Biochemist: The target is a DUF2625 domain-containing protein from Myxococcaceae: MRSLEALLETEDPAWPLVREWLGSASNPVEVLPRDEAATGEVLHQLQVTTRSPLGAVAYETGGLLVDGGWLRILGGAGPRMRGNLATWNALGPHPAVASTRGVLLVAHDVVGGFFALDGGALGEGRGGAFYFAPDTLRWEDLGRGYSDLLAFFLGGDLAGFYSAYRAAGWSEAASRLSPDEGFSLHPPLWTAEGKDLTRVSRRPVPMTELLALQLDLARQFDGDES

The starting nanobody, numbered sequentially like the target, is: QVQLQESGGGLVQAGGSLRLSCAASGRISFLQSMGWFRKAPGKEREFVAAINLKDGSIYYADSVKGRFAFSRDNAKNTVYLQMNSLKPEDTAVYYCVASPFLGKSPSGPLRGAYWGQGTQVTVSS

Structure prediction before any mutation:
């Protein structure tokens, strides 16, 4: 493993560029404060340099809240969001998940969607972005790398991305969630009944419960397909 | 937002040709693919052709290969579909589609895609 000093050593850090993107973002973005004492630990657990936008977000932020907290980009350690790039990827002493095999989770949303970079479990292992969709329970290949995905979060059309499963009032309800919470939806979005969003109720739950449940259901459906 | 302006539809006899165009405007820097779908009465929407805007690869549905030709004009942010040897079964509303994502499908994932209003193509026998 490379030392923290080696991971931080660069004449070309990505943070100034990421700050420019944040300053020109057309989507609402809140930069969450980092835990100064712990942020180096998350970067070291990830083994990424600060030359990359991923490393910059991991080291310089405690995460980013986009679109009023509807979308949460994982960062380093911080007081506002307990989940981070280490905990969601089974790194360090207090993981949010038991394991991640060949993926790096990088963001989640309030309806139980997760964004990941592919390390080999989803595609060719070249760091391409995938979205676990709560309405299909399948990983969708987005064809982007992390930098393009981040730029899309900050400047892209999120209303269009979520148009099929964000009803009136849901954005305001999402703004009241902790960044570590999402909605348990009943009926679920992957059912026929869940397509009528006017009949879908919402209950706040930890995002860890949403991921665990949805992955379990996805395995059951894959087993049925044989 | 991204806006798609389609043109070029109409009525043509079997064996004839039409050229569809679709101009993209707005926040287009995030687009990774553009293409065409069609919807005929009583049938599901079906893929016709698409381009990967990153590497220029073009994909066609089997039903149109050799008859339709896809092209683009980067300066105008416009794609074209030259439709030759038209058959009555090509009759449909043709929709331009653009997506910020490219996935494994020839058309990319439909999530977050932009759609034009559609242009009617009618091929008489």
């Amino acid at each position: 493993m490379r030392s923290l000093e080696a991971l931080l050593e660069t004449e070309d850090p990505a943070w100034p560029l990421v700050r420019e993107w944040l300053g020109s973002a057309s989507n609402p973005v809140e930069v969450l404060p980092r835990d100064e004492a712990a942020t180096g630990e998350v970067l070291h657990q990830l083994q990424v340099t600060t030359r990359s936008p991923l490393g910059a977000v991991a080291y310089e932020t405690g995460g980013l809240l986009v679109d009023g907290g509807w979308l949460r980009i994982l960062g380093g350690a911080g007081p506002r969001m307990r989940g981070n790039l280490a905990t969601w990827n089974a790194l360090g002493p207090h993981p949010a998940v038991a394991s991640t095999r060949g993926v790096l989770l990088v963001a989640h949303d309030v309806v139980g969607g997760f964004f990941a970079l592919d390390g080999g479990a989803l595609g060719e292992g070249r760091g391409g972005a995938f979205y676990f969709a709560p309405d299909t329970l399948r990983w969708e290949d987005l064809g982007r790398g992390y930098s393009d995905l981040l730029a899309f979060f900050l400047g892209g059309d999120l209303a269009g991305f979520y148009s099929a499963y964000r009803a009136a009032g849901w954005s305001e309800a999402a703004s009241r969630l902790s960044p570590d919470e999402g909605f348990s939806l009943h009926p679920p979005l992957w059912t026929a009944e869940g397509k009528d969003l006017t009949r879908v109720s919402r209950r706040p739950v930890p995002m860890t419960e949403l991921l665990a449940l949805q992955l379990d259901l996805a395995r059951q459906f894959d087993g049925d397909e044989s | 937002q991204v806006q798609l302006q389609e043109s070029g539809g109409g009525l043509v006899q079997a064996g004839g040709s039409l050229r569809l165009s679709c101009a993209a405007s707005g926040r287009i820097s995030f687009l990774q693919s553009m293409g065409w779908f069609r919807k005929a009465p009583g049938k599901e929407r079906e893929f016709v052709a698409a381009i990967n805007l990153k590497d220029g690869s073009i994909y066609y549905a089997d039903s149109v290969k050799g008859r339709f030709a896809f092209s683009r004009d980067n300066a105008k942010n416009t794609v074209y579909l030259q439709m030759n040897s038209l058959k009555p079964e090509d009759t449909a509303v043709y929709y331009c589609v653009a997506s910020p994502f490219l996935g494994k499908s020839p058309s990319g994932p439909l999530r977050g895609a932009y759609w034009g209003q559609g242009t009617q193509v009618t091929v008489s026998s």

Structural biologist: Every structure and binding outcome here is computed, and none is measured.

Biochemist: Judge round one, R27L+R111Q+Y114N: does predicted binding drop?

Structural biologist: Yes, steeply, and no reliable pose emerges. In the starting design, our reference, CDR1's R27 hydrogen-bonds to target S26 and G155. In CDR3, R111 forms salt bridges with target D135 and E140, and Y114 hydrogen-bonds to target D157. Losing those pairings could explain it, but no substitution can be singled out.

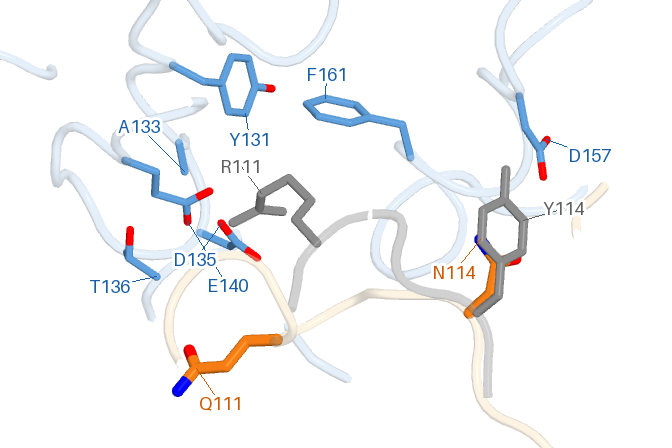
R111Q and Y114N overlaid on the earlier pose near target D135, E140 and D157, with old side chains gray, new ones orange and target residues blue. Each close-up shows one of several predicted models, with close polar atoms joined by dashes; the discussion ignores those that don't recur across predictions.

Biochemist: Where does F101Y stand against the reference?

Structural biologist: Far behind in predicted binding, with no trustworthy pose. CDR3's F101 nestles among target L142, R144, F152 and F161. That largely greasy site may have trouble accommodating a hydroxyl.

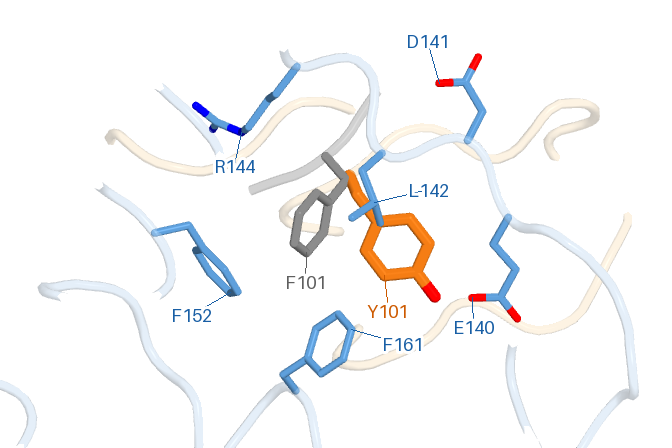
F101Y beside target L142, R144, F152 and F161.

Biochemist: Would I regret ordering R27H+R111Y+G112M?

Structural biologist: Probably; predicted binding gets much worse, and placement is uncertain. Both arginines go, and methionine adds bulk where CDR3's G112 grazes target G160 and F161. Lost charge or crowding could be responsible.

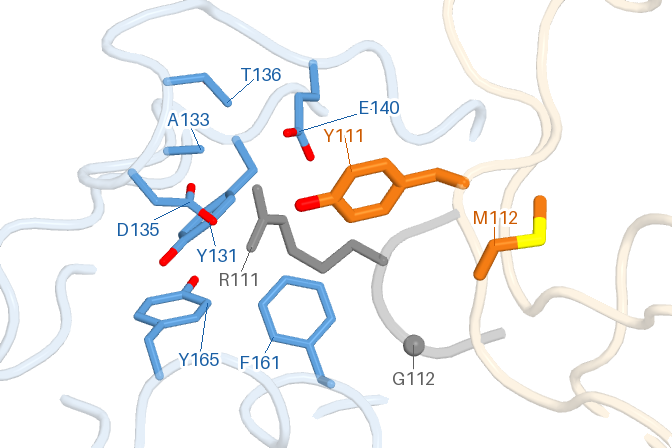
R111Y and G112M overlaid on the earlier pose near target D135, E140 and F161.

Biochemist: Assess whether L31I damages predicted binding.

Structural biologist: It doesn't; the prediction improves, making this the reference. Neither side chain at this CDR1 position steadily touches the target, and binder G103 loses its backbone hydrogen bond to target D141. The contacts don't explain the gain.

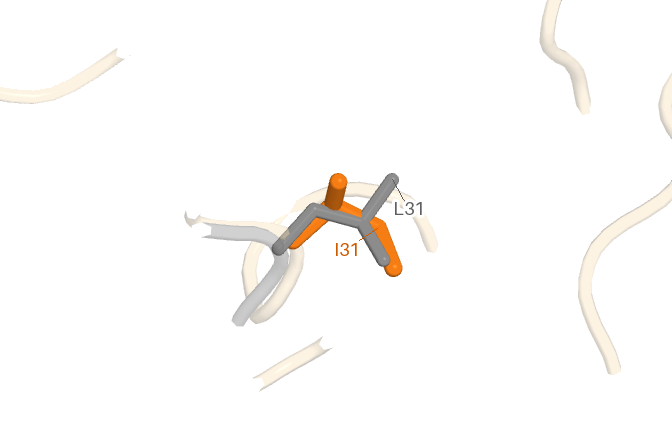
L31I, with no target residue close enough to draw.

Biochemist: Claim: F101Y, now added to L31I, binds better than the reference in the model. Agree?

Structural biologist: Disagree; it's predicted to bind worse. Tyrosine keeps contact with target L142 and F161 but loses R144 and F152, while binder K104 loses a backbone hydrogen bond to target D141. The hydroxyl seems to keep the ring from seating fully.

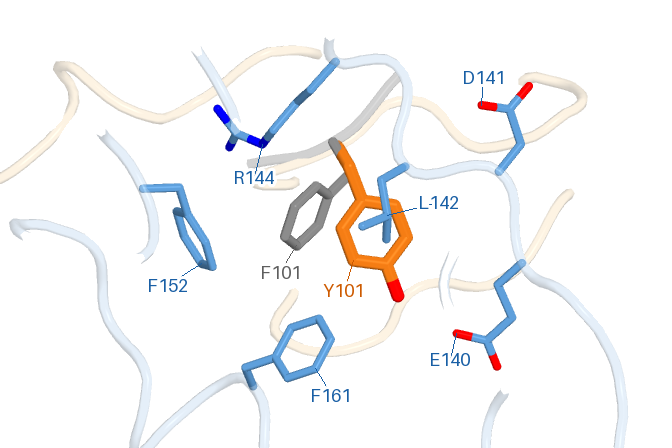
F101Y in the L31I background, near target L142, R144, F152 and F161.

Biochemist: Does predicted binding fall with F30S?

Structural biologist: Yes, it falls. CDR1's F30 lies against target A151, F152, G155 and G156, and its backbone hydrogen-bonds to target R144. Serine keeps none of this, presumably being too small and polar to cover the patch. Binder Q32 also leaves target R144, and binder K54 loses a salt bridge to target D148.

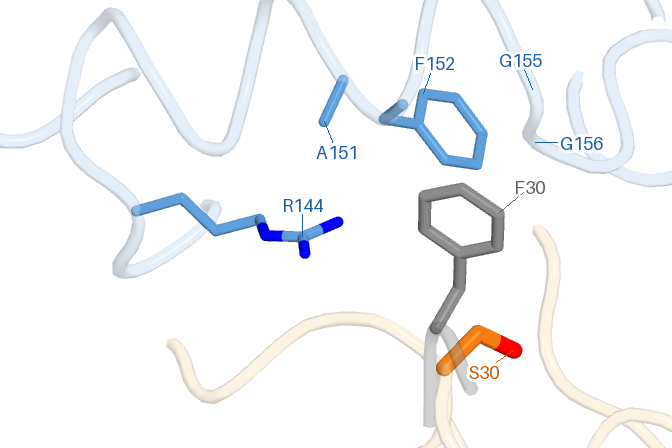
F30S near target R144, A151, F152, G155 and G156.

Biochemist: How does F101D compare with the reference?

Structural biologist: It trails in predicted binding. The nanobody adopts a different pose, with aspartate making no lasting target contact. Burying a charge in phenylalanine's hydrophobic site is probably too costly.

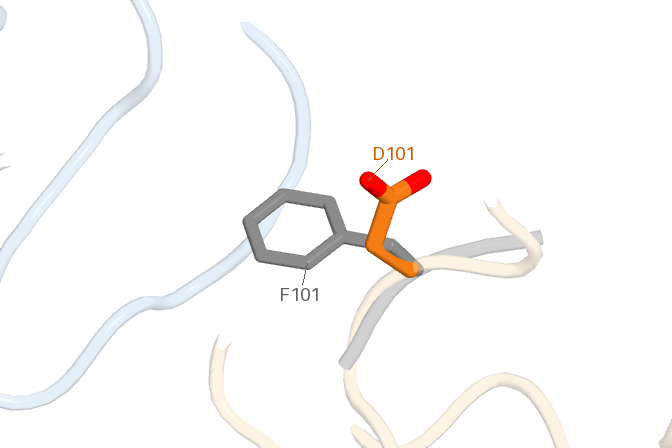
F101D with the old binder overlaid on the new pose and no target residue close enough to draw.

Biochemist: Is P109Y an order I'd regret?

Structural biologist: Not really; predicted binding is about unchanged, so the reference stays. CDR3's P109 only brushes target E140, whereas tyrosine hydrogen-bonds to it and rests against both it and target L142. Binder K104 loses its backbone bond to target D141, perhaps offsetting the gain.

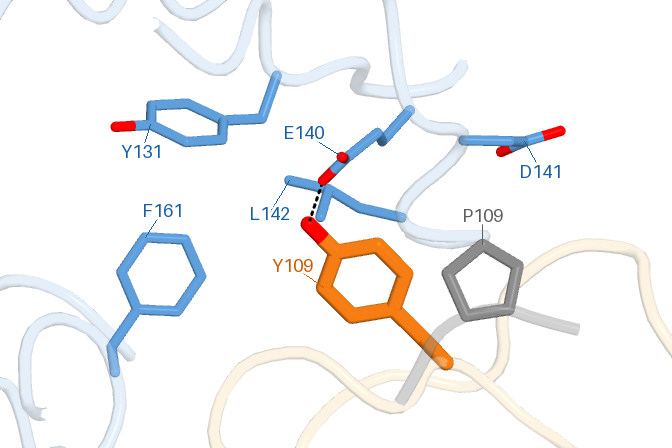
P109Y near target E140, D141 and L142, with the old binder overlaid on the new pose.

Biochemist: Does Y114W harm binding in the model?

Structural biologist: It does; predicted binding suffers. Y114 leans on target D157 and hydrogen-bonds to it, while tryptophan hardly reaches it, suggesting that tyrosine's hydroxyl and shape matter. Binder F30 also loses target A151, and binder K104 its bond to target D141.

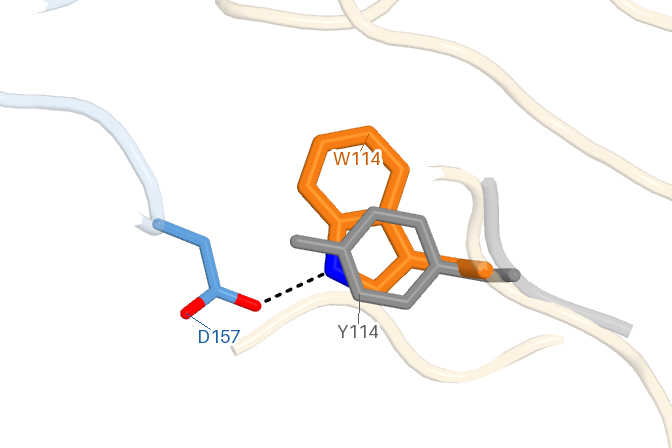
Y114W beside target D157.

Biochemist: Claim: L102S beats the reference in predicted binding. Agree or disagree?

Structural biologist: Agree, and it becomes the reference. This CDR3 position keeps its backbone pairing with target L142, and serine adds a hydrogen bond to the backbone of target G143. Binder Q32 and K54 gain hydrogen bonds to target D148 and G143, respectively. A small polar side chain seems to suit this stretch of target backbone.

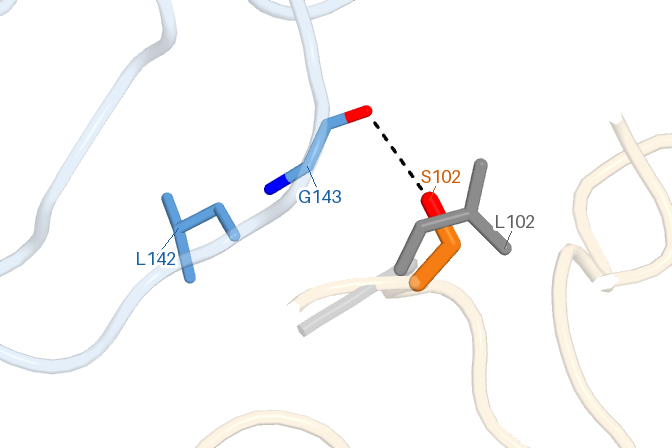
L102S beside target L142 and G143.

Biochemist: Judge F30W: does predicted binding drop?

Structural biologist: No, it holds steady, and the reference stands. Tryptophan preserves phenylalanine's contacts and adds a hydrogen bond to target G155's backbone, while binder R111 gains contact with target Y165. The patch apparently accepts either aromatic ring.

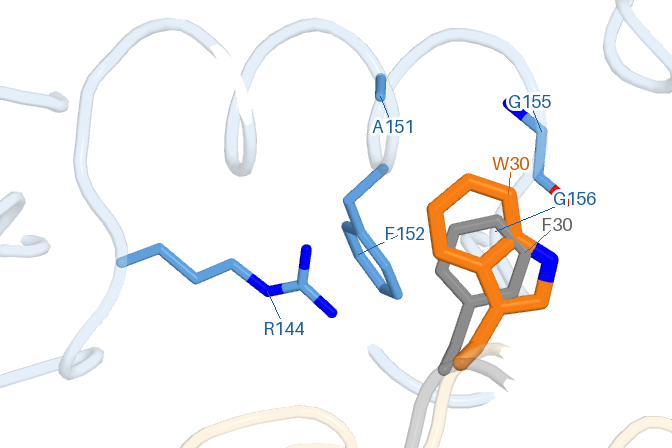
F30W against target R144, A151, F152, G155 and G156.

Biochemist: Where does G108D land relative to the reference?

Structural biologist: Far behind in predicted binding, without a dependable pose. CDR3's G108 has no stable target contact, but it lies near target E140 and D141. Aspartate might be repelled there, or the loop may need glycine's flexibility.

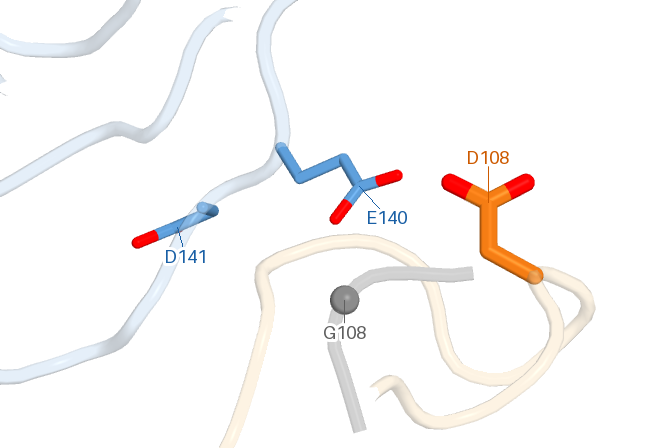
G108D overlaid on the earlier pose near target E140 and D141.

Biochemist: Would I regret F30M+F101G+R111H?

Structural biologist: Probably; predicted binding is far worse, and the model can't place it confidently. Both rings that touch target F152 disappear, along with the arginine lying against target Y131 and F161. Histidine, shorter and mostly neutral, is unlikely to preserve the salt bridges. The individual costs can't be separated.

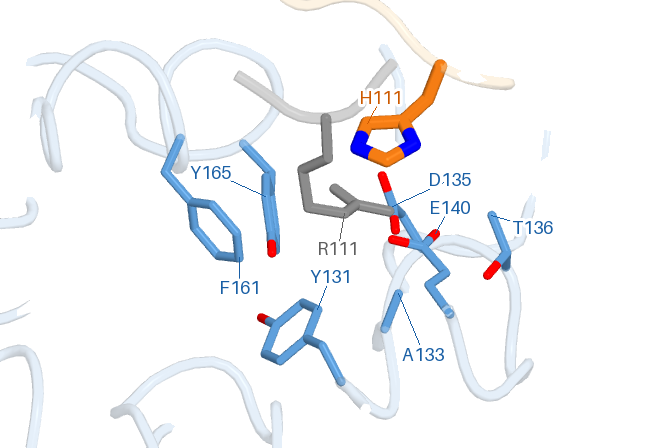
R111H overlaid on the earlier pose near target Y131, D135, E140 and F161.

Biochemist: Assess whether F30L+R111E+Y114K hurts predicted binding.

Structural biologist: It does, badly, leaving no convincing pose. Glutamate would face the acidic target residues D135 and E140, leucine offers less surface than F30, and lysine removes the ring against target D157. Repulsion is plausible, but any of these could contribute.

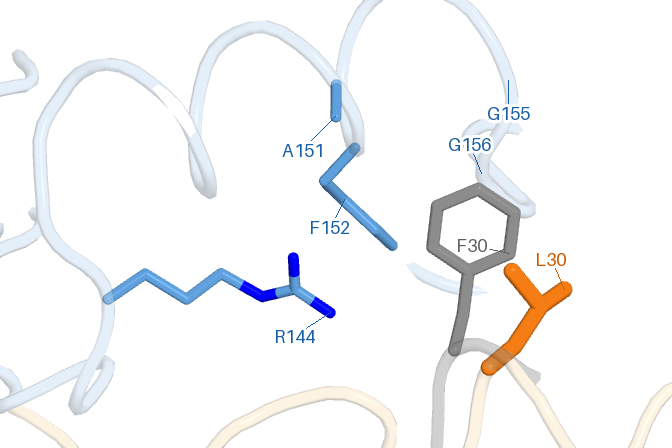
F30L overlaid on the earlier pose near target A151, F152 and G155.

Biochemist: Claim: F30W+Q32L+S105N is a better predicted binder than the reference. Agree?

Structural biologist: Agree, and it takes over as the reference. W30 again hydrogen-bonds to target G155. In CDR1, L32 gives up glutamine's bond to target D148 but nestles against target G143 as well as R144. CDR3's position 105 makes no steady contact before or after. Binder S102 now bonds to target G143 backbone to backbone, and framework Q1 meets target D157. F30W alone is neutral, so the gain likely needs one or both of the other substitutions.

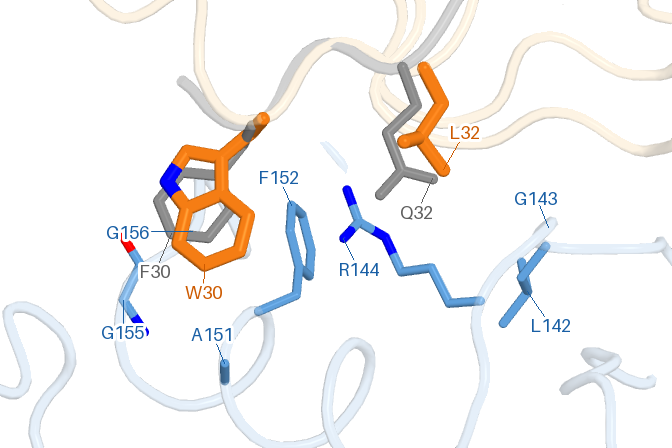
F30W and Q32L near target G143, R144, F152 and G155.

Biochemist: Which design is best overall?

Structural biologist: That one, F30W+L31I+Q32L+L102S+S105N, with a confidently modelled interface and far better predicted binding than the start: QVQLQESGGGLVQAGGSLRLSCAASGRISWILSMGWFRKAPGKEREFVAAINLKDGSIYYADSVKGRFAFSRDNAKNTVYLQMNSLKPEDTAVYYCVASPFSGKNPSGPLRGAYWGQGTQVTVSS

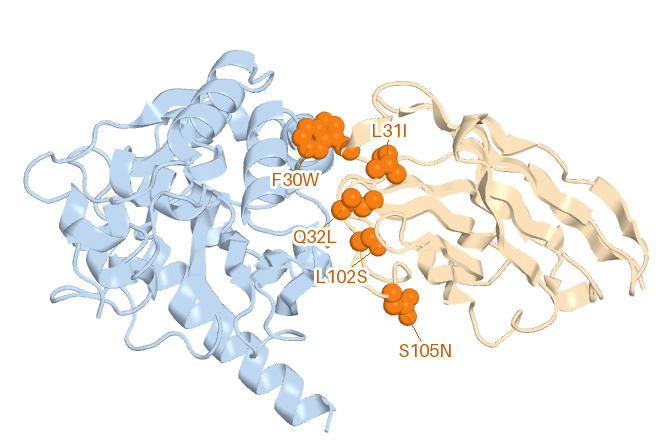
The final complex, with the target pale blue, the binder pale orange and side chains that differ from the start as orange spheres.

Biochemist: What does this target want from a binder?

Structural biologist: The predictions favor aromatic rings around target F152: phenylalanine at binder position 101, and phenylalanine or tryptophan at 30. They favor serine at 102, along the backbone of target L142 and G143, and tyrosine at 114, against target D157. Binder R111 pairs with target D135 and E140, and binder R27 with target G155's backbone; both look worth keeping, though neither is tested alone. Isoleucine at 31 helps for unclear reasons, and leucine at 32 fits in combination.

They argue against a hydroxyl or negative charge at 101, serine at 30, tryptophan at 114 and aspartate in place of G108. Extra contacts alone, as with P109Y, don't guarantee better predicted binding.